Tuning a nanobody against a Roseburia cupin

The target is a cupin from Roseburia: MSTLKNLPTEKAQPLDHLIDIREHQVVSMSLSNSDHVRMTMLAFADGEDVREEEYPGDTMYVLLDGEAYIYTKDQNYLLQKGETLMIPEGISHGVKGNGAFKLMQITVTG

The starting nanobody, numbered sequentially along its chain like the target, is: QVQLVESGGGSVQAGGSLRLSCAASGSTDDLNNYGWFRQAPGKEREGVAALRYLTGGKYYANSVKGRFTVSLDNAKNTVYLQMNSLKPEDTALYYCAAAGYFVSVRFGESDMDYWGQGTQVTVSA

The predicted pose of the binder on its target:
């Protein structure tokens, strides 16, 4: 029984090709949503963002396309394609781009 | 379409607690964003707390951080607002709101597609 969804099973593909940016939207695609793990791909049109939110566990970001900032009250982290950052549980943070971007968000709940 | 019905409002003395519920019914499969808003007499409606189902992200207004907790029972399509350490300033009509799809949402009023009719919360000194 597979707990992952929306991933290719017959031919390898670039991860960022699995989701498309749409004008004036943030497109989301769930890869896993279980009791302990949420894995979501997100594609942000230019000008779209997520303001500071708290998440239910340690949260890992992987930038798939474009450029984006992960920011907290006190810190601002630039991510370029292929870079990753983890924000520990309990630290509110937001996401904004320098133009359109795609990222993967993984939250692990202990 | 989606219908939202709030419950759990009432009167309480300062320092007390209340738990609001918002049951969603109808075409709920695509709902992702849930929010609580409030409107005191003569004031603009303001966002209080919000939750994204897909990512688990939660937002709280500064005036309620540490006192209010939003949560979701997705099996029941019901979102909750636990309000602790209530103050007279929390007196307001509280509205549940929801949106489909993952919007880039500042958890603002204009980002919500569906609204409940509201439930009154009154906190006496």
């Amino acid at each position: 029984m597979s707990t992952l969804k929306n991933l290719p099973t017959e031919k390898a593909q670039p991860l960022d090709h699995l989701i498309d940016i749409r004008e004036h939207q943030v497109v989301s695609m769930s890869l896993s949503n279980s009791d302990h793990v949420r894995m979501t791909m997100l594609a942000f049109a230019d000008g779209e963002d997520v303001r500071e939110e708290e998440y239910p566990g340690d949260t890992m970001y992987v930038l798939l396309d474009g450029e984006a900032y992960i920011y907290t009250k006190d810190q601002n982290y630039l991510l370029q394609k292929g870079e990753t950052l983890m924000i520990p549980e309990g630290i509110s943070h937001g996401v904004k781009g320098n133009g359109a971007f795609k990222l993967m968000q993984i939250t692990v709940t202990g | 379409q989606v219908q939202l019905v709030e419950s759990g409002g009432g009167s309480v003395q300062a320092g007390g607690s209340l738990r609001l519920s918002c049951a969603a019914s109808g075409s709920t499969d695509d709902l992702n964003n849930y929010g609580w808003f409030r409107q005191a007499p003569g004031k603009e409606r303001e966002g209080v707390a919000a939750l994204r189902y897909l990512t688990g992200g939660k937002y709280y207004a500064n005036s309620v951080k540490g006192r209010f907790t939003v949560s979701l029972d997705n099996a029941k399509n019901t979102v909750y607002l636990q309000m602790n350490s209530l103050k007279p300033e929390d007196t307001a009509l509280y509205y549940c709101a929801a949106a489909g799809y993952f919007v880039s949402v500042r958890f603002g009023e204009s980002d919500m597609d569906y609204w409940g009719q509201g439930t009154q919360v009154t906190v006496s000194a």

All structures and binding changes described here are computed predictions, not experimental observations.

What does the replacement L54N do in the nanobody's CDR2 loop?

Prediction: L54N is predicted to bind about as well as the start. Leucine rests against target T40, whereas asparagine hydrogen-bonds to target S28, and binder S104 picks up a contact with target D49. Trading packing for a polar bond seems to come out even, and the starting design remains the current lead.

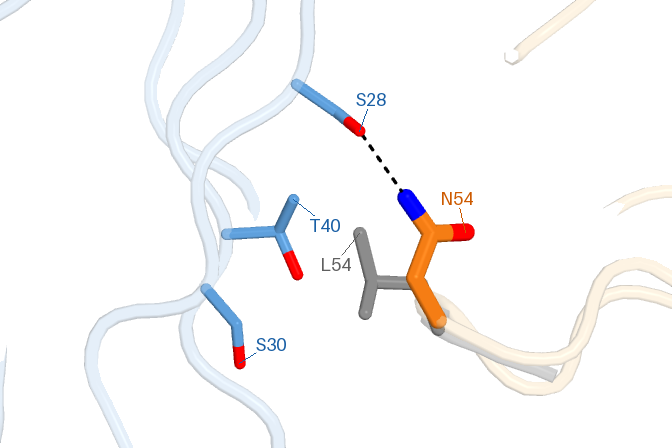
L54N beside target S28, S30 and T40, with the old side chain gray, the new one orange and target residues blue. In every panel, a dashed line is a polar contact in that particular model; the text counts only contacts that most of the models share.

How does K58G, further along CDR2, fare?

Prediction: K58G underperforms in silico. Binder K58 forms a backbone-to-backbone hydrogen bond with target E54. Glycine could make the same bond, but its flexibility may loosen this segment. The variant has no reliable modelled placement in which to check that idea.

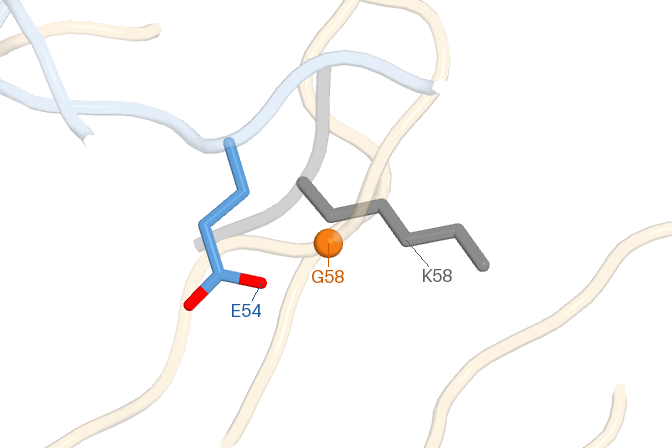
K58G laid onto the earlier design's pose, near target E54.

What happens with Y53T in the same loop?

Prediction: Y53T is predicted to bind worse. The tyrosine hydrogen-bonds to target N33 and has a backbone bond with target R38. Threonine may be too short to reach N33, though its actual contacts are uncertain.

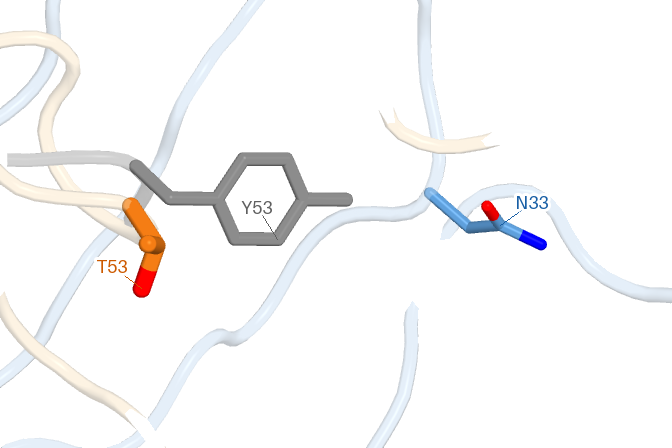
Y53T with target N33.

What about tryptophan at binder position 54?

Prediction: L54W is predicted to bind more weakly, and no dependable complex emerges. Since leucine and the similarly sized asparagine are both tolerated, the large indole ring probably lacks room around target T40.

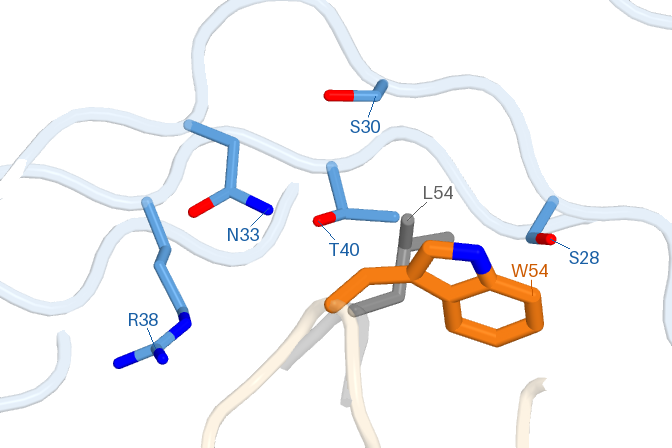
L54W superimposed on the earlier pose, among target S28, S30, N33, R38 and T40.

What comes of making Y53P/L54N/K58G in one step?

Prediction: The combination outperforms the start in silico and becomes the current lead. Binder P53 gives up the bond to target N33 but retains the backbone bond with R38. Binder N54 hydrogen-bonds to target S28, lies against S30 and makes a backbone bond with T40. Binder G58 still pairs with the backbone of target E54, and a close approach of positive charges, binder R106 and target R51, is relieved here.

Alone, L54N is neutral and K58G unfavorable, so these replacements need to be judged in context. Proline may stiffen the loop into a suitable shape, but it is not tested alone and cannot take the credit.

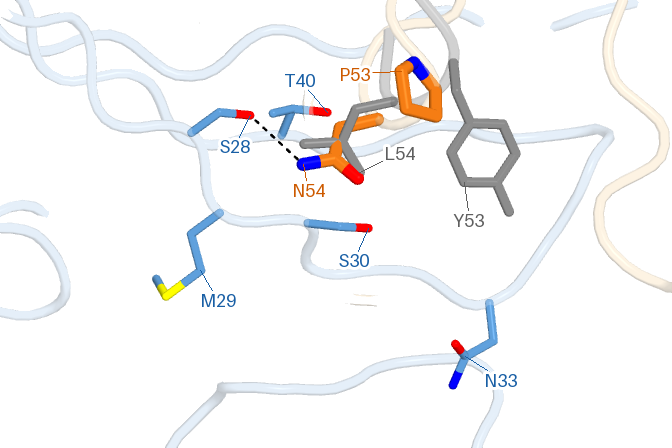
Y53P and L54N with target S28, M29, S30, N33 and T40.

How does the current lead respond to M112F in CDR3?

Prediction: M112F is predicted to bind far worse. The methionine has no lasting contact with the target, and the variant cannot be placed reliably, so contacts do not explain the loss. A rigid ring might disturb the nanobody's own packing beneath CDR3.

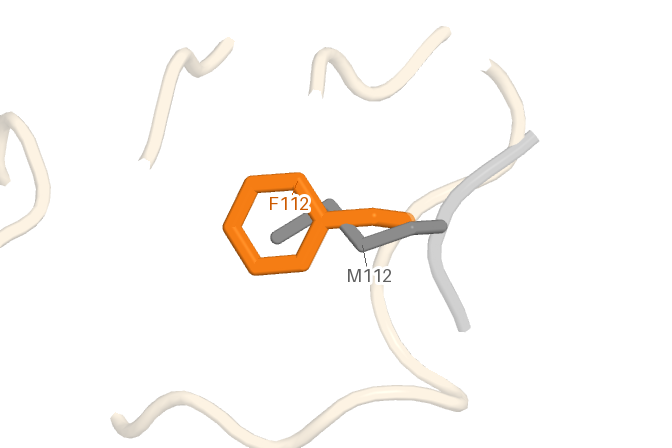
M112F laid onto the earlier pose, with no target residue near enough to draw.

What does P53T do to CDR2?

Prediction: P53T underperforms by a wide margin in silico. With proline there is a backbone bond to target R38; with threonine the binding arrangement is unresolved. Threonine now trails both tyrosine and proline, perhaps because its branched side chain favors an unsuitable loop shape.

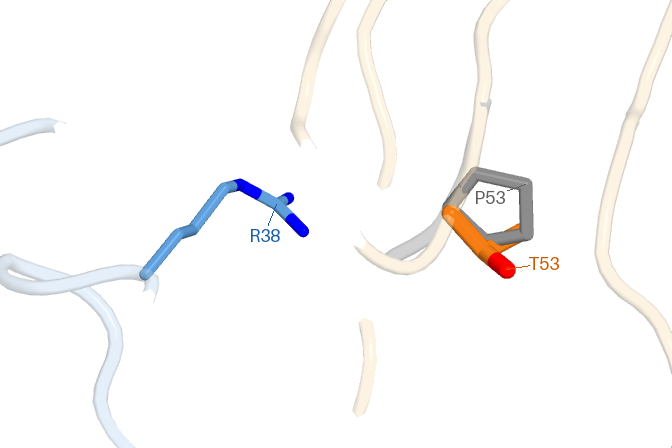
P53T next to target R38.

What is the effect of Y101R in CDR3?

Prediction: Y101R is predicted to bind more tightly and joins Y53P/L54N/K58G in the current lead. The tyrosine makes no consistent target contact, and the arginine only grazes target H24, which hardly accounts for the gain. A flexible, charged side chain may simply suit this edge of the interface.

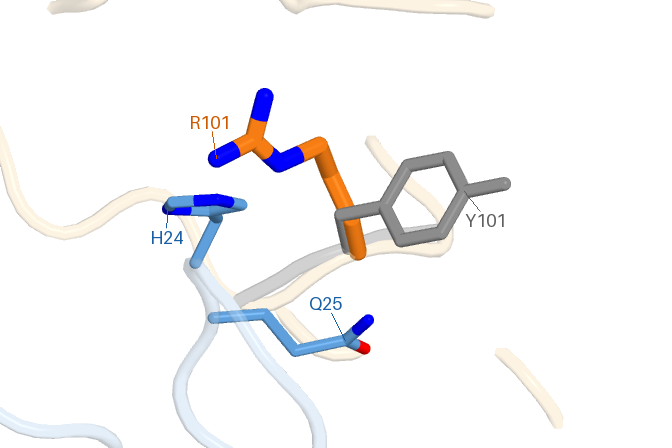
Y101R near target H24 and Q25.

How does G58H/Y59R/F102N, spanning CDR2 and CDR3, compare?

Prediction: This trio is predicted to bind far more weakly. Binder H58 keeps the backbone pairing and adds contacts with target E54 and Y55. Binder R59 touches target E53, as the tyrosine does, and also E52, but brings its positive charge near target R51. Binder F102 fits against target V26, S28, L42 and V50, whereas asparagine bonds to the backbone of V26 and touches only V26 and V27.

Lost hydrophobic packing and charge repulsion could both outweigh the added hydrogen bonds, but this step does not separate them.

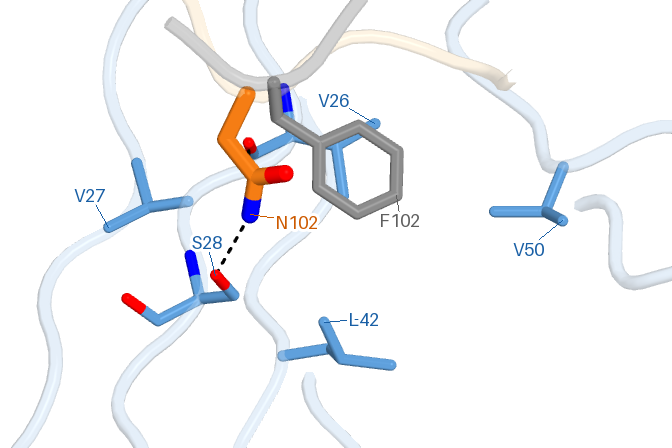
F102N with target V26, V27, S28, L42 and V50.

What follows from G58D/R101L/F102L?

Prediction: It strongly underperforms the current lead in silico, with no trustworthy view of its contacts. Aspartate would put a negative charge beside target E54, L101 removes the arginine near target H24, and L102 offers less surface than phenylalanine to target V26, L42 and V50. Any of these could contribute.

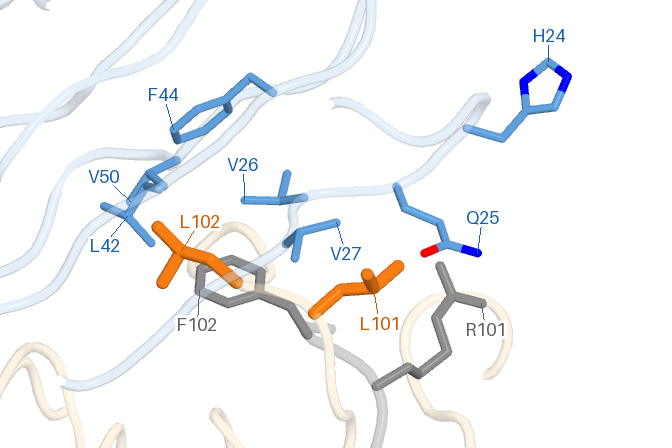
R101L and F102L with target H24, Q25, V26, V27, L42, F44 and V50.

How does G56W in CDR2 turn out?

Prediction: G56W is predicted to bind much worse. The glycine lightly brushes target R38, E54, Y55 and P56, while the tryptophan variant finds no convincing position. Light contact need not mean spare room: glycine may be what lets the loop turn so close to the target.

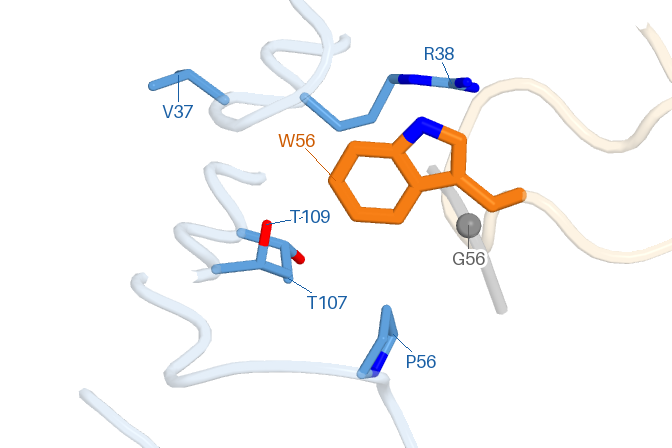
G56W among target V37, R38, P56, T107 and T109.

What if binder N54 becomes glycine?

Prediction: N54G is predicted to bind much more weakly. It removes the side chain at a position that hydrogen-bonds to target S28 and rests on S30, and the resulting complex is uncertain. Together with the leucine and tryptophan results, this suggests a site for a medium-sized residue.

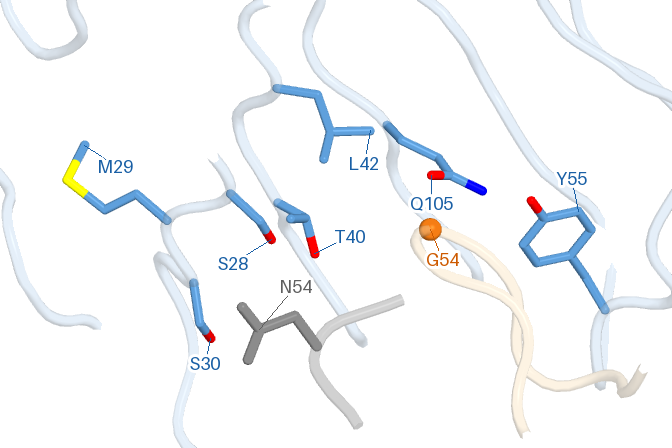
N54G overlaid on the earlier pose, with target residues including S28, S30 and T40.

What does G58T change in CDR2?

Prediction: G58T is predicted to bind better and is carried into the current lead. Threonine preserves the backbone pairing with target E54 and adds a side-chain hydrogen bond to that residue's backbone. Binder T55 gains contact with target Y55, although binder P53 loses its bond to target R38 and binder Y60 its contact with target E54. The hydroxyl, along with threonine's preference for an extended backbone, plausibly steadies the pairing.

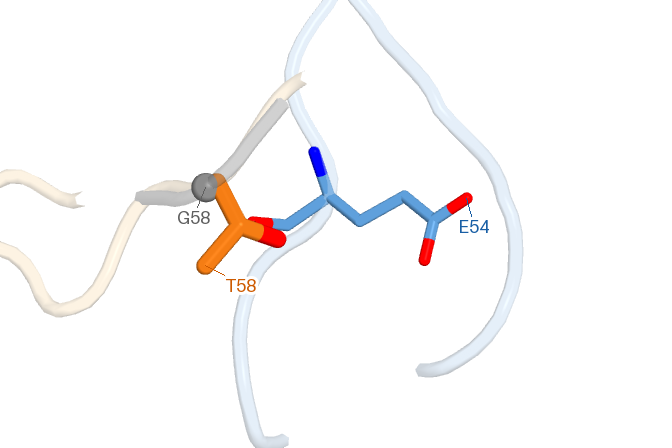
G58T beside target E54.

Where does P53S/T55Y/R106D leave the design?

Prediction: In silico it underperforms heavily, and its new contacts cannot be established. Serine removes the rigidity of binder P53, which now only skims target R38. Tyrosine may crowd the spot where binder T55 meets target T40, Y55 and Q105. Aspartate might seem a better partner for target R51, whose charge is again close to binder R106, but that arginine also lies along R51 and hydrogen-bonds to the backbone of target E52. No single replacement can be blamed.

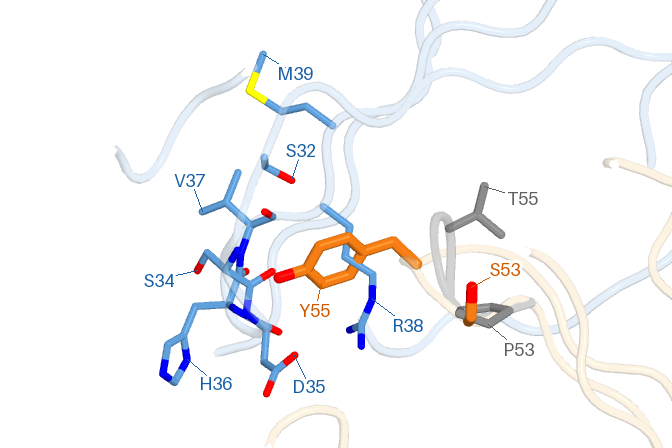
P53S and T55Y laid onto the earlier pose, near target S32 and S34 through M39.

What is the result of F102V in CDR3?

Prediction: F102V is predicted to bind far more weakly. Of the ring's target partners, V26, S28, L42 and V50, valine reaches only V26. Binder P53 regains its bond to target R38, but binder N54, Y59 and S104 lose interactions with target S30, E53 and E48, respectively. Being hydrophobic is apparently not enough; the side chain must also span the patch.

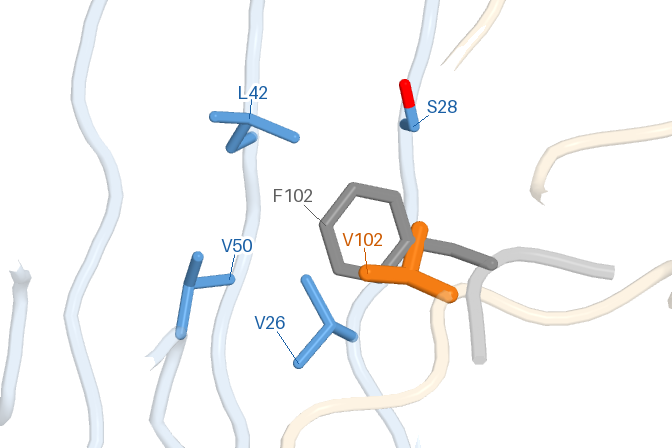
F102V facing target V26, S28, L42 and V50.

How does S104P, nearby in CDR3, perform?

Prediction: S104P is predicted to bind far worse. Serine hydrogen-bonds to target E48, while proline, which has neither a hydroxyl nor a backbone NH to donate, holds no steady contact. The nanobody shifts, and CDR2 loses packing against target S30, E53 and Y55. Both the missing bond and a reshaped CDR3 may be responsible.

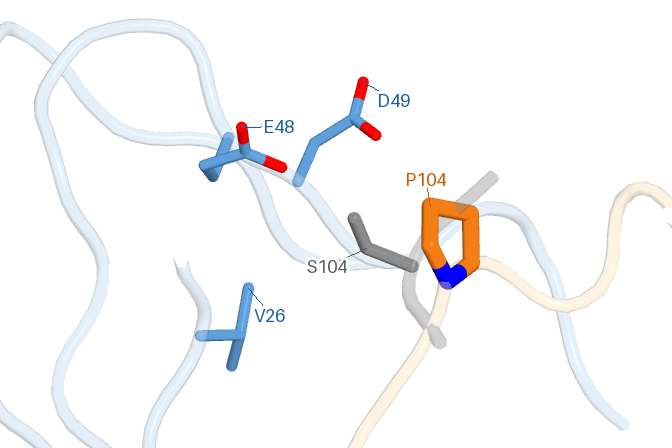
S104P with target V26, E48 and D49.

The best design overall carries Y53P/L54N/K58T/Y101R relative to the start. It is predicted to bind far better than the starting nanobody, with a confidently modelled interface.

Its sequence is: QVQLVESGGGSVQAGGSLRLSCAASGSTDDLNNYGWFRQAPGKEREGVAALRPNTGGTYYANSVKGRFTVSLDNAKNTVYLQMNSLKPEDTALYYCAAAGRFVSVRFGESDMDYWGQGTQVTVSA

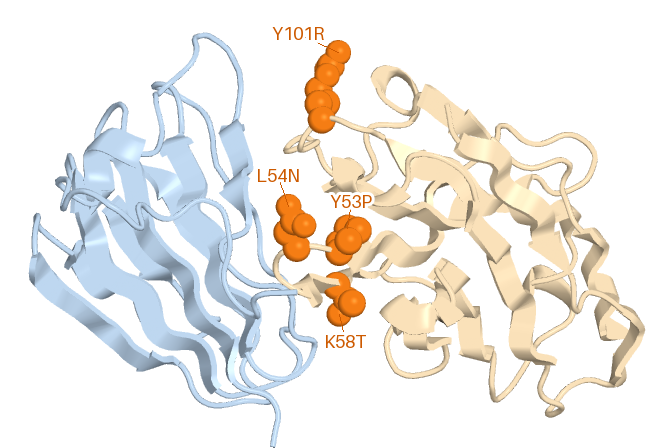
The whole final complex, target pale blue and nanobody pale orange, with the side chains of Y53P/L54N/K58T/Y101R as orange spheres.

What does this target want from a binder?

In CDR3, the predictions favor a broad hydrophobic ring, F102, across target V26, S28, L42 and V50, and a small hydrogen-bond donor, S104, facing target E48. Arginine is preferred to tyrosine at binder position 101, for reasons the contacts leave open.

In CDR2, they favor a medium-sized residue at 54, where asparagine engages target S28, S30 and T40, and threonine at 58, bonded to the backbone of target E54. Proline at 53 is favored in the company of its neighboring replacements. Retained binder residues complete the interface: R52 forms a salt bridge with target E53, Y59 leans on the same glutamate, T55 nestles against target T40, Y55 and Q105, and N32 in CDR1 hydrogen-bonds to target S28.

The predictions argue against tryptophan at binder positions 54 and 56, glycine at 54, threonine at 53, a smaller side chain at 102, proline at 104 and phenylalanine at 112. They also favor judging neighboring replacements together, since glycine at 58 is unfavorable alone yet belongs to a combination that is predicted to bind better.